The nanobody in this study covered a mostly helical surface on a CarD family transcriptional regulator from Eubacterium, where hydrophobic side chains lay among histidines and charged residues. Every structure and outcome here was computed, and none was measured.

Target sequence: MFNVGDRVVYPMYGAGVIEGIETREVDGQELSYYVLHIPIGDLKILISKNKADILGLRALNSAEKVIDIVNNAEPIDMSNNWNLRYKENMAKLKTGDLFKITQVFKTLFLRERVKSLSSIEKKLLGTAKQIILSEIILSQDTDKSHAEELLMHGIAIPIK

Starting nanobody: QVQLQESGGGLVQAGGSLRLSCVASGRTVSDMPFVWFRQAPGKERKFVAAILSKGILEAESVKGRFTISRDNAKNTVHLQMNSLKPEDTAVYYCHSADLETLESYWGKGTQVTVSS

In silico complex, binder last:
């Protein structure tokens, strides 16, 4: 259960702030929704309070943990079969686990430098990047350009 | 070709101060990202502070105590460490990278030991 002002992460969308709680009548029933604002895309999302756990809504990671993940998540081996690769990577993003999402991001980013990604993989890369940046921005109280630089520096660390 | 060398570590009593330096050669530091990490024996390498083109970032555990800065005239990045605690004891590493090529540069580390 979350309160107004809480910083949370919504899987596939990223980190945001609960700005309010709204009640709406749906099919004769009064339902409560979190109003989530995700700054990185200026998104407002209504999330049913009674479905929040199933949807994977979670508290923001601590500032220290986010930085440790960004620096320590390593690229992973991926299938040569691009359909299987896409399914595995999408599943990792859907977990909402920042470590797994960062692994996907770093792997696809490095792969793109060697050869072109398909258009669907480029979308996956972009989604992963936006999710990671949103959690950096909120956890560190910083802006997008600063967060991008930190993420890019983190990619270089495993190449030692 | 960038080479990094840390200095300024040592033994200090709790509450004391140290100033670490990371001197770069082969390239100017004015436009490169620099990150200080630390690693205690048997522990993971942990982020301490970064100075990037767009600003400075500090680990929560060191905010208000440590300050990262550049000295472009000496091609050096510094970490001023104040109000040191025993839990700050670690080998401190300076890291930089070329964000276009993803080449990574590490110093060899400098030991900081904070006694009670």
């Amino acid at each position: 259960m979350f309160n107004v002002g809480d910083r949370v992460v919504y899987p596939m969308y990223g980190a945001g702030v609960i700005e309010g709680i709204e009640t709406r009548e749906v099919d004769g029933q009064e339902l409560s929704y979190y109003v989530l604002h995700i700054p990185i895309g200026d998104l407002k999302i209504l999330i049913s309070k009674n479905k929040a756990d199933i949807l994977g809504l979670r508290a923001l990671n601590s500032a220290e943990k986010v930085i440790d993940i960004v620096n320590n998540a390593e690229p992973i081996d991926m299938s040569n079969n691009w359909n299987l690769r896409y399914k595995e990577n999408m599943a990792k993003l859907k977990t909402g686990d920042l470590f797994k999402i960062t692994q996907v991001f770093k792997t696809l980013f490095l792969r793109e430098r060697v050869k072109s990604l398909s258009s669907i993989e480029k979308k996956l890369l972009g989604t992963a990047k936006q999710i990671i940046l949103s959690e950096i921005i909120l956890s560190q109280d910083t802006d997008k350009s600063h967060a991008e630089e930190l993420l890019m520096h983190g990619i270089a660390i495993p190449i030692k | 070709q960038v080479q990094l060398q840390e200095s300024g570590g040592g033994l200090v009593q709790a509450g004391g101060s140290l100033r670490l330096s990371c001197v770069a050669s082969g390239r100017t530091v004015s436009d490169m990202p620099f990150v200080w990490f630390r690693q205690a024996p048997g522990k993971e390498r942990k982020f301490v502070a970064a100075i990037l083109s767009k600003g400075i970032l500090e680990a929560e555990s060191v905010k208000g105590r440590f300050t990262i800065s550049r000295d472009n005239a000496k091609n050096t990045v510094h970490l001023q460490m104040n109000s040191l605690k025993p839990e700050d004891t670690a080998v401190y590493y300076c890291h930089s990278a070329d964000l276009e090529t993803l080449e990574s540069y590490w110093g060899k580390g400098t030991q900081v030991t904070v006694s009670s």

Residues are numbered sequentially along each chain, without an antibody numbering scheme. Swaps always refer to the binder, and the residues they touch belong to the target. Each design was built on, and compared with, the best one so far, called the working design.

Design 1 was p.Leu52Thr + p.Lys54Asp + p.Leu102Trp. In CDR2, Leu52 lay against target Glu149 and Leu150, while Lys54 touched His146 and made a backbone hydrogen bond with Glu149. In CDR3, Leu102 met Arg113 and Ile155. Computed binding went down sharply, and no reliable pose emerged. An aspartate near Glu149 may have been repelled, although either leucine swap could also have spoiled the fit.

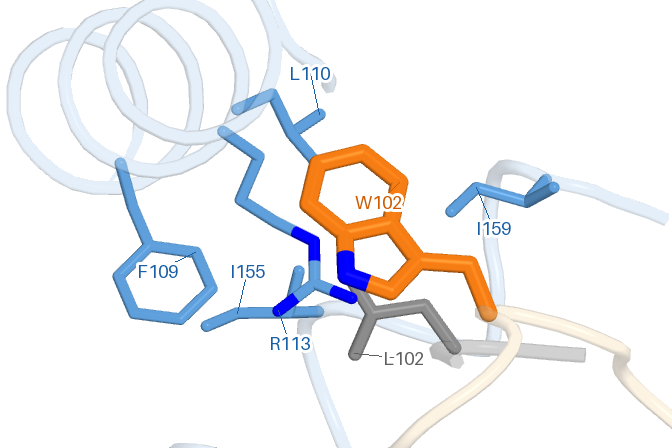
The p.Leu102Trp swap, old side chain gray and new one orange, with target residues including Phe109, Arg113 and Ile155 in blue. Each close-up shows one of several predicted models, with close polar atoms joined by dashes; a bond that most other predictions lack is treated as absent in the text.

Design 2 was p.Thr28Asn + p.Leu57Ile + p.Ser104Gly. Thr28 in CDR1 had no lasting contact, Leu57 in CDR2 rested on target His146 and Leu150, and Ser104 in CDR3 grazed Ala156 and Ile157. It ranked higher and became the working design. Ile57 now met Gln140 and binder Trp106 reached Pro158, while contacts from binder residues 52, 54 and 102 were lost. This mixed exchange did not explain the gain.

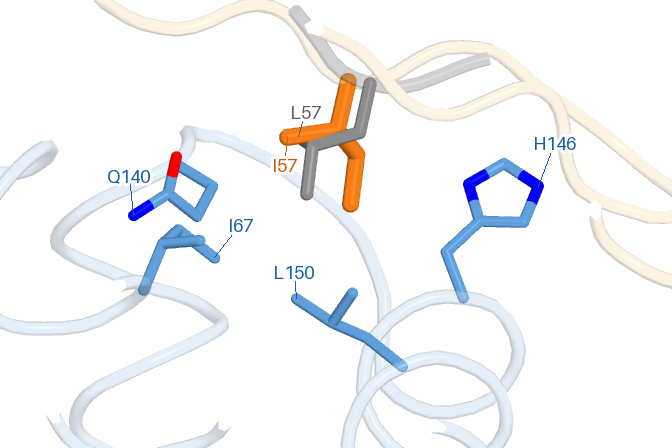
The p.Leu57Ile swap beside target Gln140, His146 and Leu150.

Design 3 was p.Phe34Val + p.Lys54Gly + p.Glu58Tyr. Of the old residues, only Lys54 touched the target steadily, at His146. The variant was predicted to bind more tightly and was carried forward. Gly54 only brushed His146 and Glu149; binder Leu102 regained Ile155, and Trp106 lost Pro158. Glycine may have eased the turn in CDR2, but its effect was not isolated.

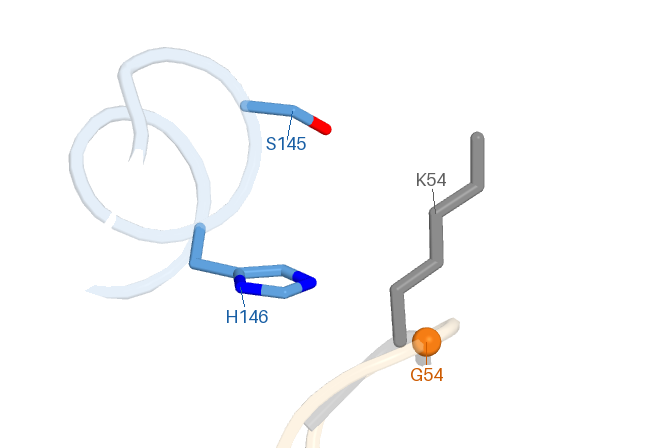
The p.Lys54Gly swap near target Ser145 and His146.

Design 4 was p.Leu52Ile + p.Ser53Asp + p.Gly55Tyr, all in CDR2. Leu52 by now contacted target His146, Glu149 and Leu150, Ser53 hydrogen-bonded to Glu149, and the Gly55 backbone bonded to His146. The design ranked far lower and had no dependable pose. Aspartate would have set a negative charge against Glu149, and tyrosine may have crowded the loop.

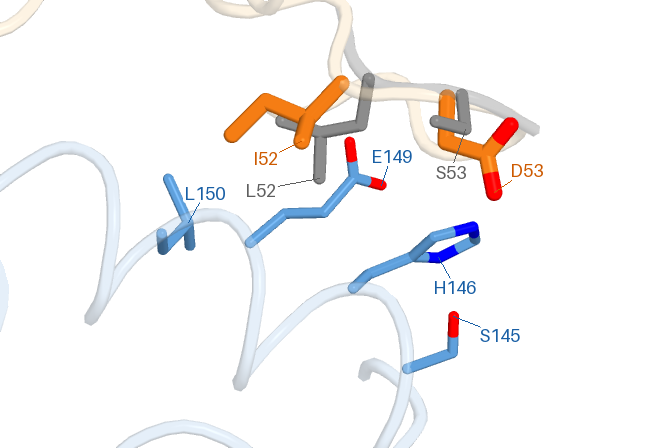
The p.Leu52Ile and p.Ser53Asp swaps with target His146, Glu149 and Leu150.

Design 5 was p.Val35Met + p.Gly55Lys + p.Leu99Ile. Val35 in CDR1 sat on target His153, Gly55 bonded to His146, and Leu99 in CDR3 spanned Glu149, Met152 and His153. It underperformed in silico. Met35 kept His153 and Lys55 lay against Thr142 and His146, but Ile99 retained only Met152, and framework Phe37 lost His153 and Ile157. New backbone hydrogen bonds elsewhere apparently did not offset the thinner packing.

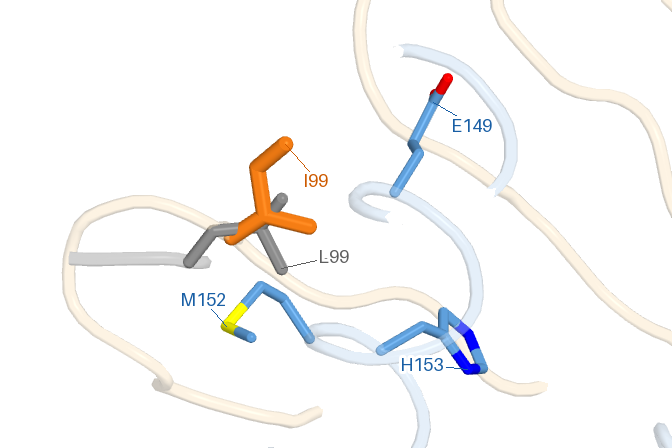
The p.Leu99Ile swap with target Glu149, Met152 and His153.

Design 6 was p.Pro33Lys + p.Val35Asn + p.Leu52Asp. Pro33 and Val35 both pressed on target His153, and Leu52 on His146, Glu149 and Leu150. The result was expected to be a much weaker binder, and its placement was uncertain. Three nonpolar contacts had become polar or charged, and burying such groups without partners was probably costly.

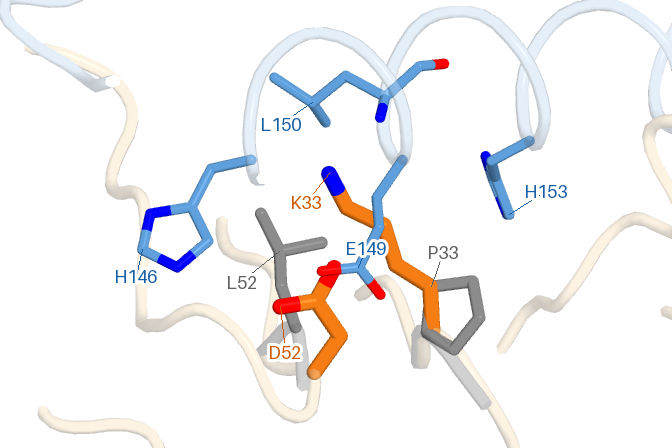
The p.Pro33Lys and p.Leu52Asp swaps with target His146, Glu149, Leu150 and His153.

Design 7 was p.Gly54His + p.Ile57Trp. Gly54 skimmed target His146 and Glu149, while Ile57 nestled against Gln140 and Leu150. Computed binding fell steeply, with no trustworthy pose. Both swaps added rings, perhaps more than CDR2 could accommodate.

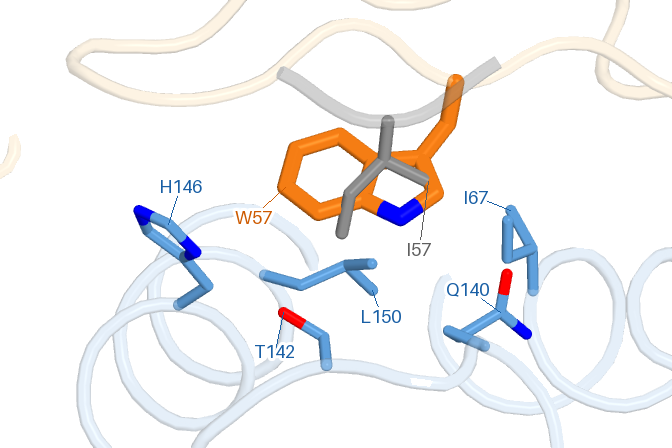
The p.Ile57Trp swap among target Gln140, Thr142, His146 and Leu150.

Design 8 was p.Ser53Thr + p.Gly55Tyr. Ser53 held target Glu149 through hydrogen bonds, and Gly55 held His146 through its backbone. This pair ranked far lower, and the binder could not be placed with confidence. Threonine preserved the hydroxyl, so suspicion fell on Tyr55, shared with design 4, though neither swap was tried alone.

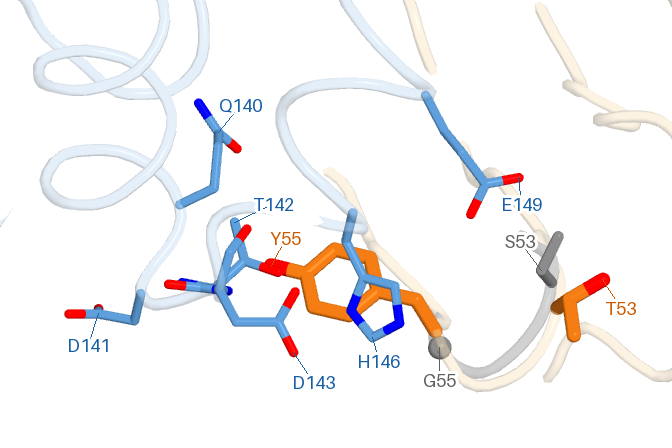
The p.Ser53Thr and p.Gly55Tyr swaps near target Thr142, His146 and Glu149.

Design 9 was p.Leu52Asn + p.Ser53Tyr + p.Ile57Arg. Leu52 and Ile57 shared target Leu150, and Ser53 bonded to Glu149. Much weaker binding was predicted, without a settled pose. Polar replacements likely left Leu150 without its hydrophobic partners.

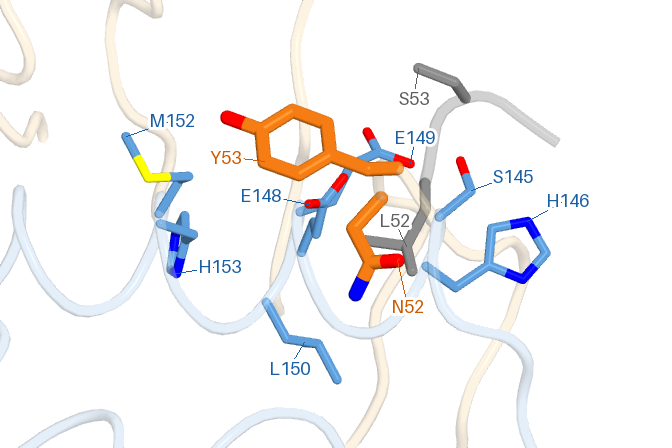
The p.Leu52Asn and p.Ser53Tyr swaps with target His146, Glu149 and Leu150.

Design 10 was p.Pro33Thr + p.Leu99Tyr. Both old residues touched target His153, and Leu99 also reached Glu149 and Met152. The design underperformed badly in silico. Thr33 only grazed Glu149 and His153, while Tyr99 kept Met152 and His153 but lost Glu149. Looser packing along this helix was a plausible cause.

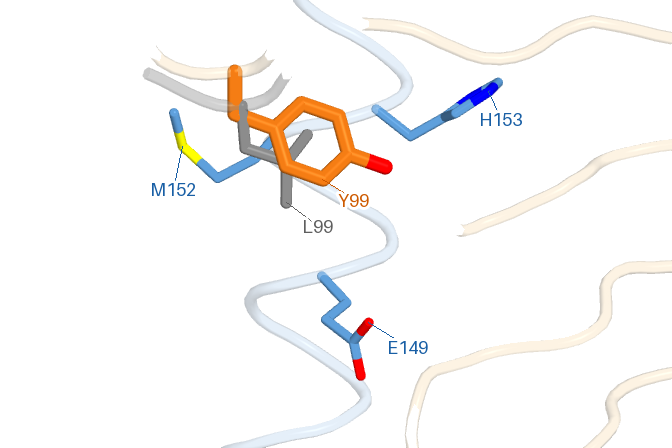
The p.Leu99Tyr swap with target Glu149, Met152 and His153.

Design 11 was p.Met32Trp + p.Ile56Thr, in CDR1 and CDR2. Neither old residue made a steady contact with the target. Computed binding went up, and this became the working design. The new residues also stayed clear of the target, but binder Trp106 recovered Pro158. Any benefit was presumably indirect, perhaps through loop shape.

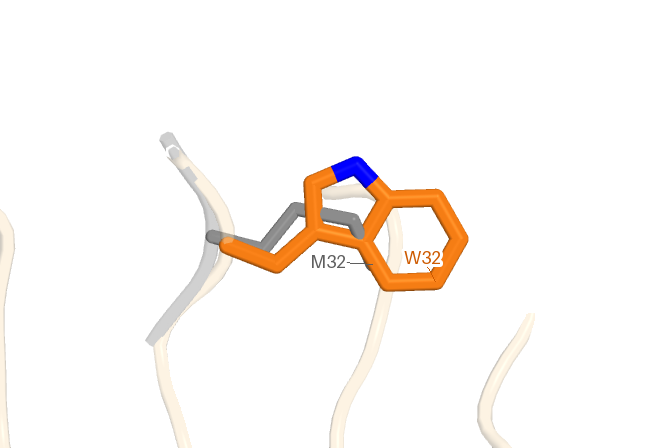
The p.Met32Trp swap, with no target residue near enough to be drawn.

Design 12 was p.Val35Ser + p.His95Leu. Val35 leaned on target His153, while His95 in CDR3 hydrogen-bonded to it and lay against both it and Ile157. The variant was expected to be a weaker binder. Ser35 now bonded to His153, Leu95 touched His153, Ile157 and Pro158, and the Gly104 backbone bonded to Ala156. However, binder Phe37 lost His153, and leucine could not supply the hydrogen bond from position 95. Either loss may have outweighed the additions.

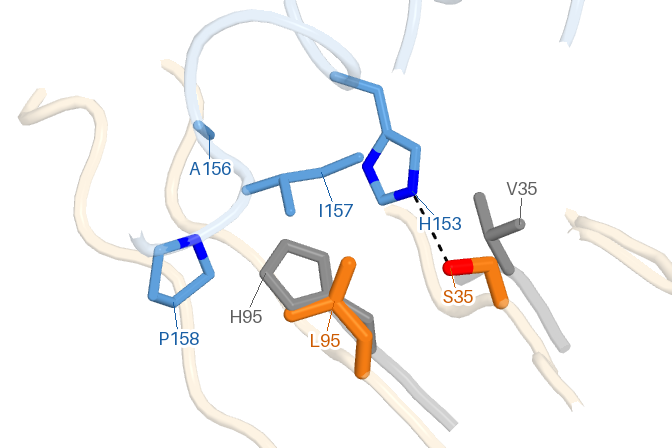
The p.Val35Ser and p.His95Leu swaps with target His153, Ile157 and Pro158.

Design 13 was p.Thr101Gln + p.Leu102Ile + p.Gly104Arg, all in CDR3. Thr101 brushed target Arg113, Leu102 fitted against Phe109, Arg113 and Ile155, and Gly104 skimmed Ala156. It ranked far lower and yielded no convincing pose. Isoleucine branches closer to the backbone than leucine and may have fitted poorly, or arginine may have lacked room.

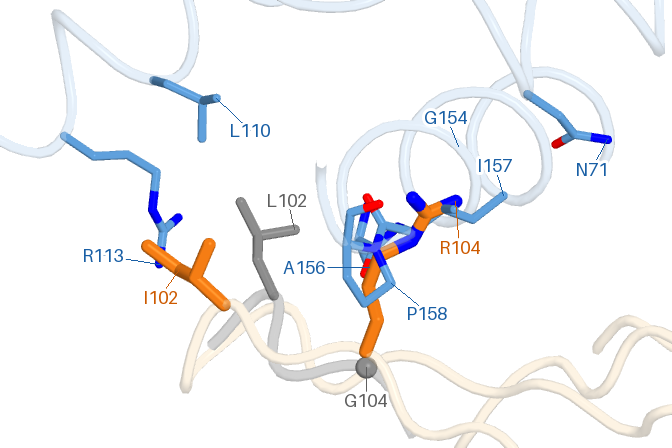
The p.Leu102Ile and p.Gly104Arg swaps near target Arg113, Ala156 and Ile157.

Design 14 was p.Ser53Arg + p.Glu100Thr. Ser53 hydrogen-bonded to target Glu149, and Glu100 in CDR3 made a backbone bond with Arg113. The pair was predicted to bind more weakly. Both backbone bonds survived, and Arg53 even formed a salt bridge with Glu149. The contacts did not account for the decline, although removing a negative charge near Arg113 may have mattered.

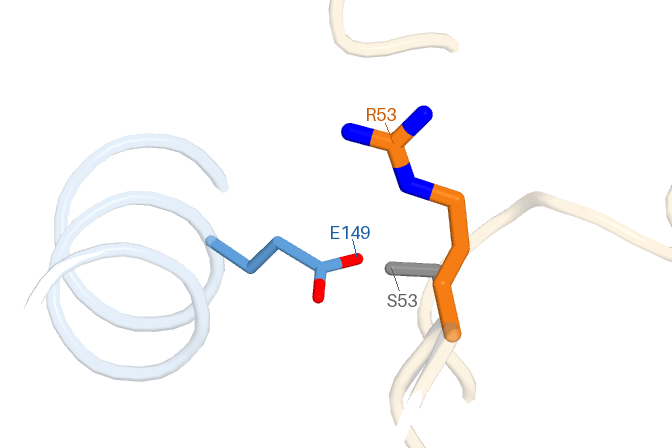
The p.Ser53Arg swap beside target Glu149.

Design 15 was p.Leu52Tyr + p.Leu99Lys + p.Leu102Tyr. These leucines met the target around Leu150, Met152 and Phe109, respectively. Computed binding dropped a long way, and the pose was unreliable. Two aromatic rings and a charge probably suited these sites less well than compact aliphatic side chains.

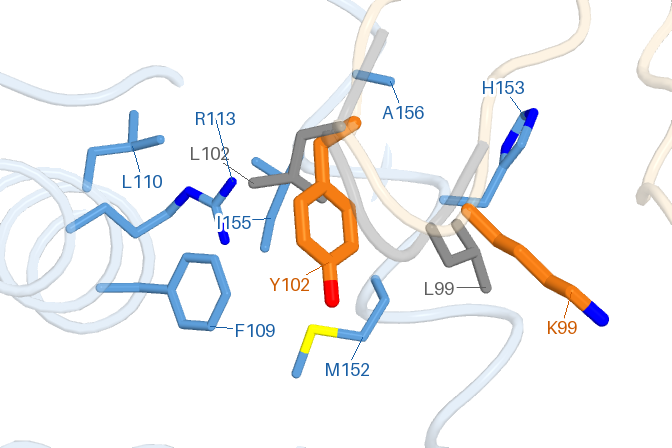
The p.Leu99Lys and p.Leu102Tyr swaps with target Phe109, Arg113, Met152 and His153.

Design 16 was p.Ser53Arg + p.Tyr58Pro + p.His95Thr. Ser53 bonded to target Glu149, Tyr58 had no stable contact, and His95 engaged His153 and Ile157. It outperformed the working design in silico and replaced it. Arg53 lay along Glu149 and made backbone bonds with it and His146. Thr95 kept the His153 hydrogen bond and the Ile157 contact. Framework Glu44, Phe47 and Glu60 gained hydrogen bonds to target Asn72, Asp68 and Glu64, while Leu102 lost Ile155. The binder may have seated itself better; Arg53, also present in design 14, could not be credited alone.

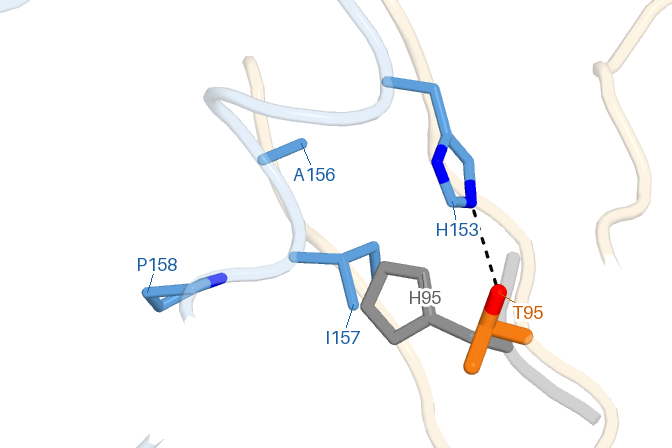
The p.His95Thr swap with target His153, Ala156, Ile157 and Pro158.

Design 17 was p.Arg53Lys + p.Gly54Arg + p.Ala59Lys. Arg53 engaged target His146 and Glu149, while Gly54 and Ala59 lightly touched His146 and Glu64, respectively. A much weaker binder was expected, and no firm pose was found. Despite the nearby glutamates, added positive charge brought no evident benefit, perhaps because the long side chains crowded CDR2.

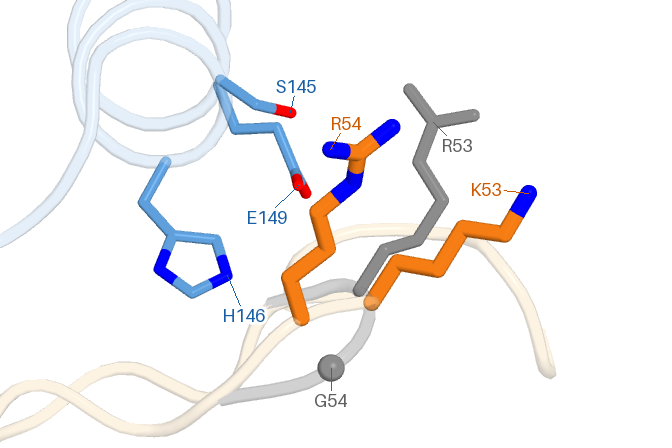
The p.Arg53Lys and p.Gly54Arg swaps near target Ser145, His146 and Glu149.

Design 18 was p.Pro58Leu + p.Thr95Arg + p.Leu102Gly. Pro58 stood clear of the target, Thr95 bonded to His153 and touched Ile157, and Leu102 rested on Phe109, Arg113 and Ala156. The design ranked far lower, with its position unresolved. Glycine removed a hydrophobic contact outright, and arginine was probably too long for the site beside His153.

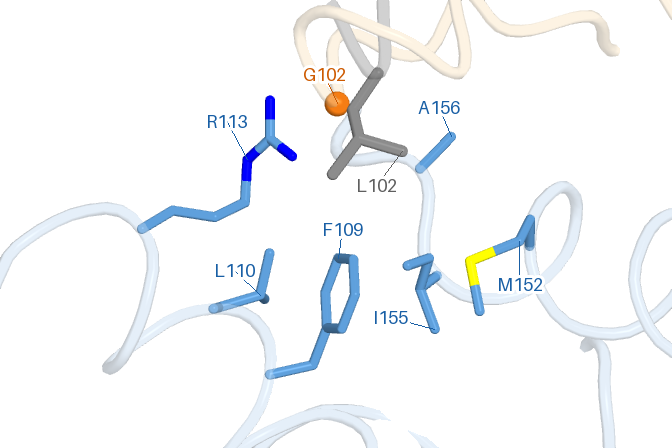
The p.Leu102Gly swap with target Phe109, Arg113, Ile155 and Ala156.

The best overall was design 16, which accumulated the swaps of designs 2, 3, 11 and 16. It ranked far above the starting nanobody and had a confidently predicted interface.

Final sequence: QVQLQESGGGLVQAGGSLRLSCVASGRNVSDWPVVWFRQAPGKERKFVAAILRGGTIPAESVKGRFTISRDNAKNTVHLQMNSLKPEDTAVYYCTSADLETLEGYWGKGTQVTVSS

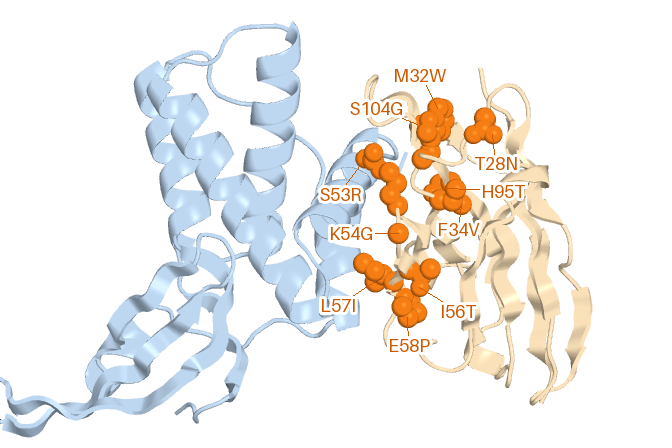
The final complex, with the target pale blue, the binder pale orange and side chains that differ from the start shown as orange spheres.

Because swaps came in groups, the lessons for single positions remain inferences. The predictions favored a binder that gripped the target helix bearing His146, Glu149, Leu150 and His153. Binder Pro33 and Val35 supplied small nonpolar contacts to His153, while position 95 offered it a hydrogen bond, from threonine in the best design. Leucine was preferred at binder positions 52 and 99 along that helix, and at 102 against target Phe109 and Arg113; every design replacing one of them ranked lower, even with isoleucine. Binder position 53 accepted serine or arginine beside Glu149, and position 57 suited an aliphatic residue near Leu150. The framework completed the interface, with Phe37, Phe47 and Trp106 against target Asn71, Ile67 and Ile157, and Lys46 paired with Asp68. The predictions argued against acidic residues facing Glu149, charged or aromatic replacements for the three leucines, and bulky side chains in place of binder Gly54, Gly55 and Gly104.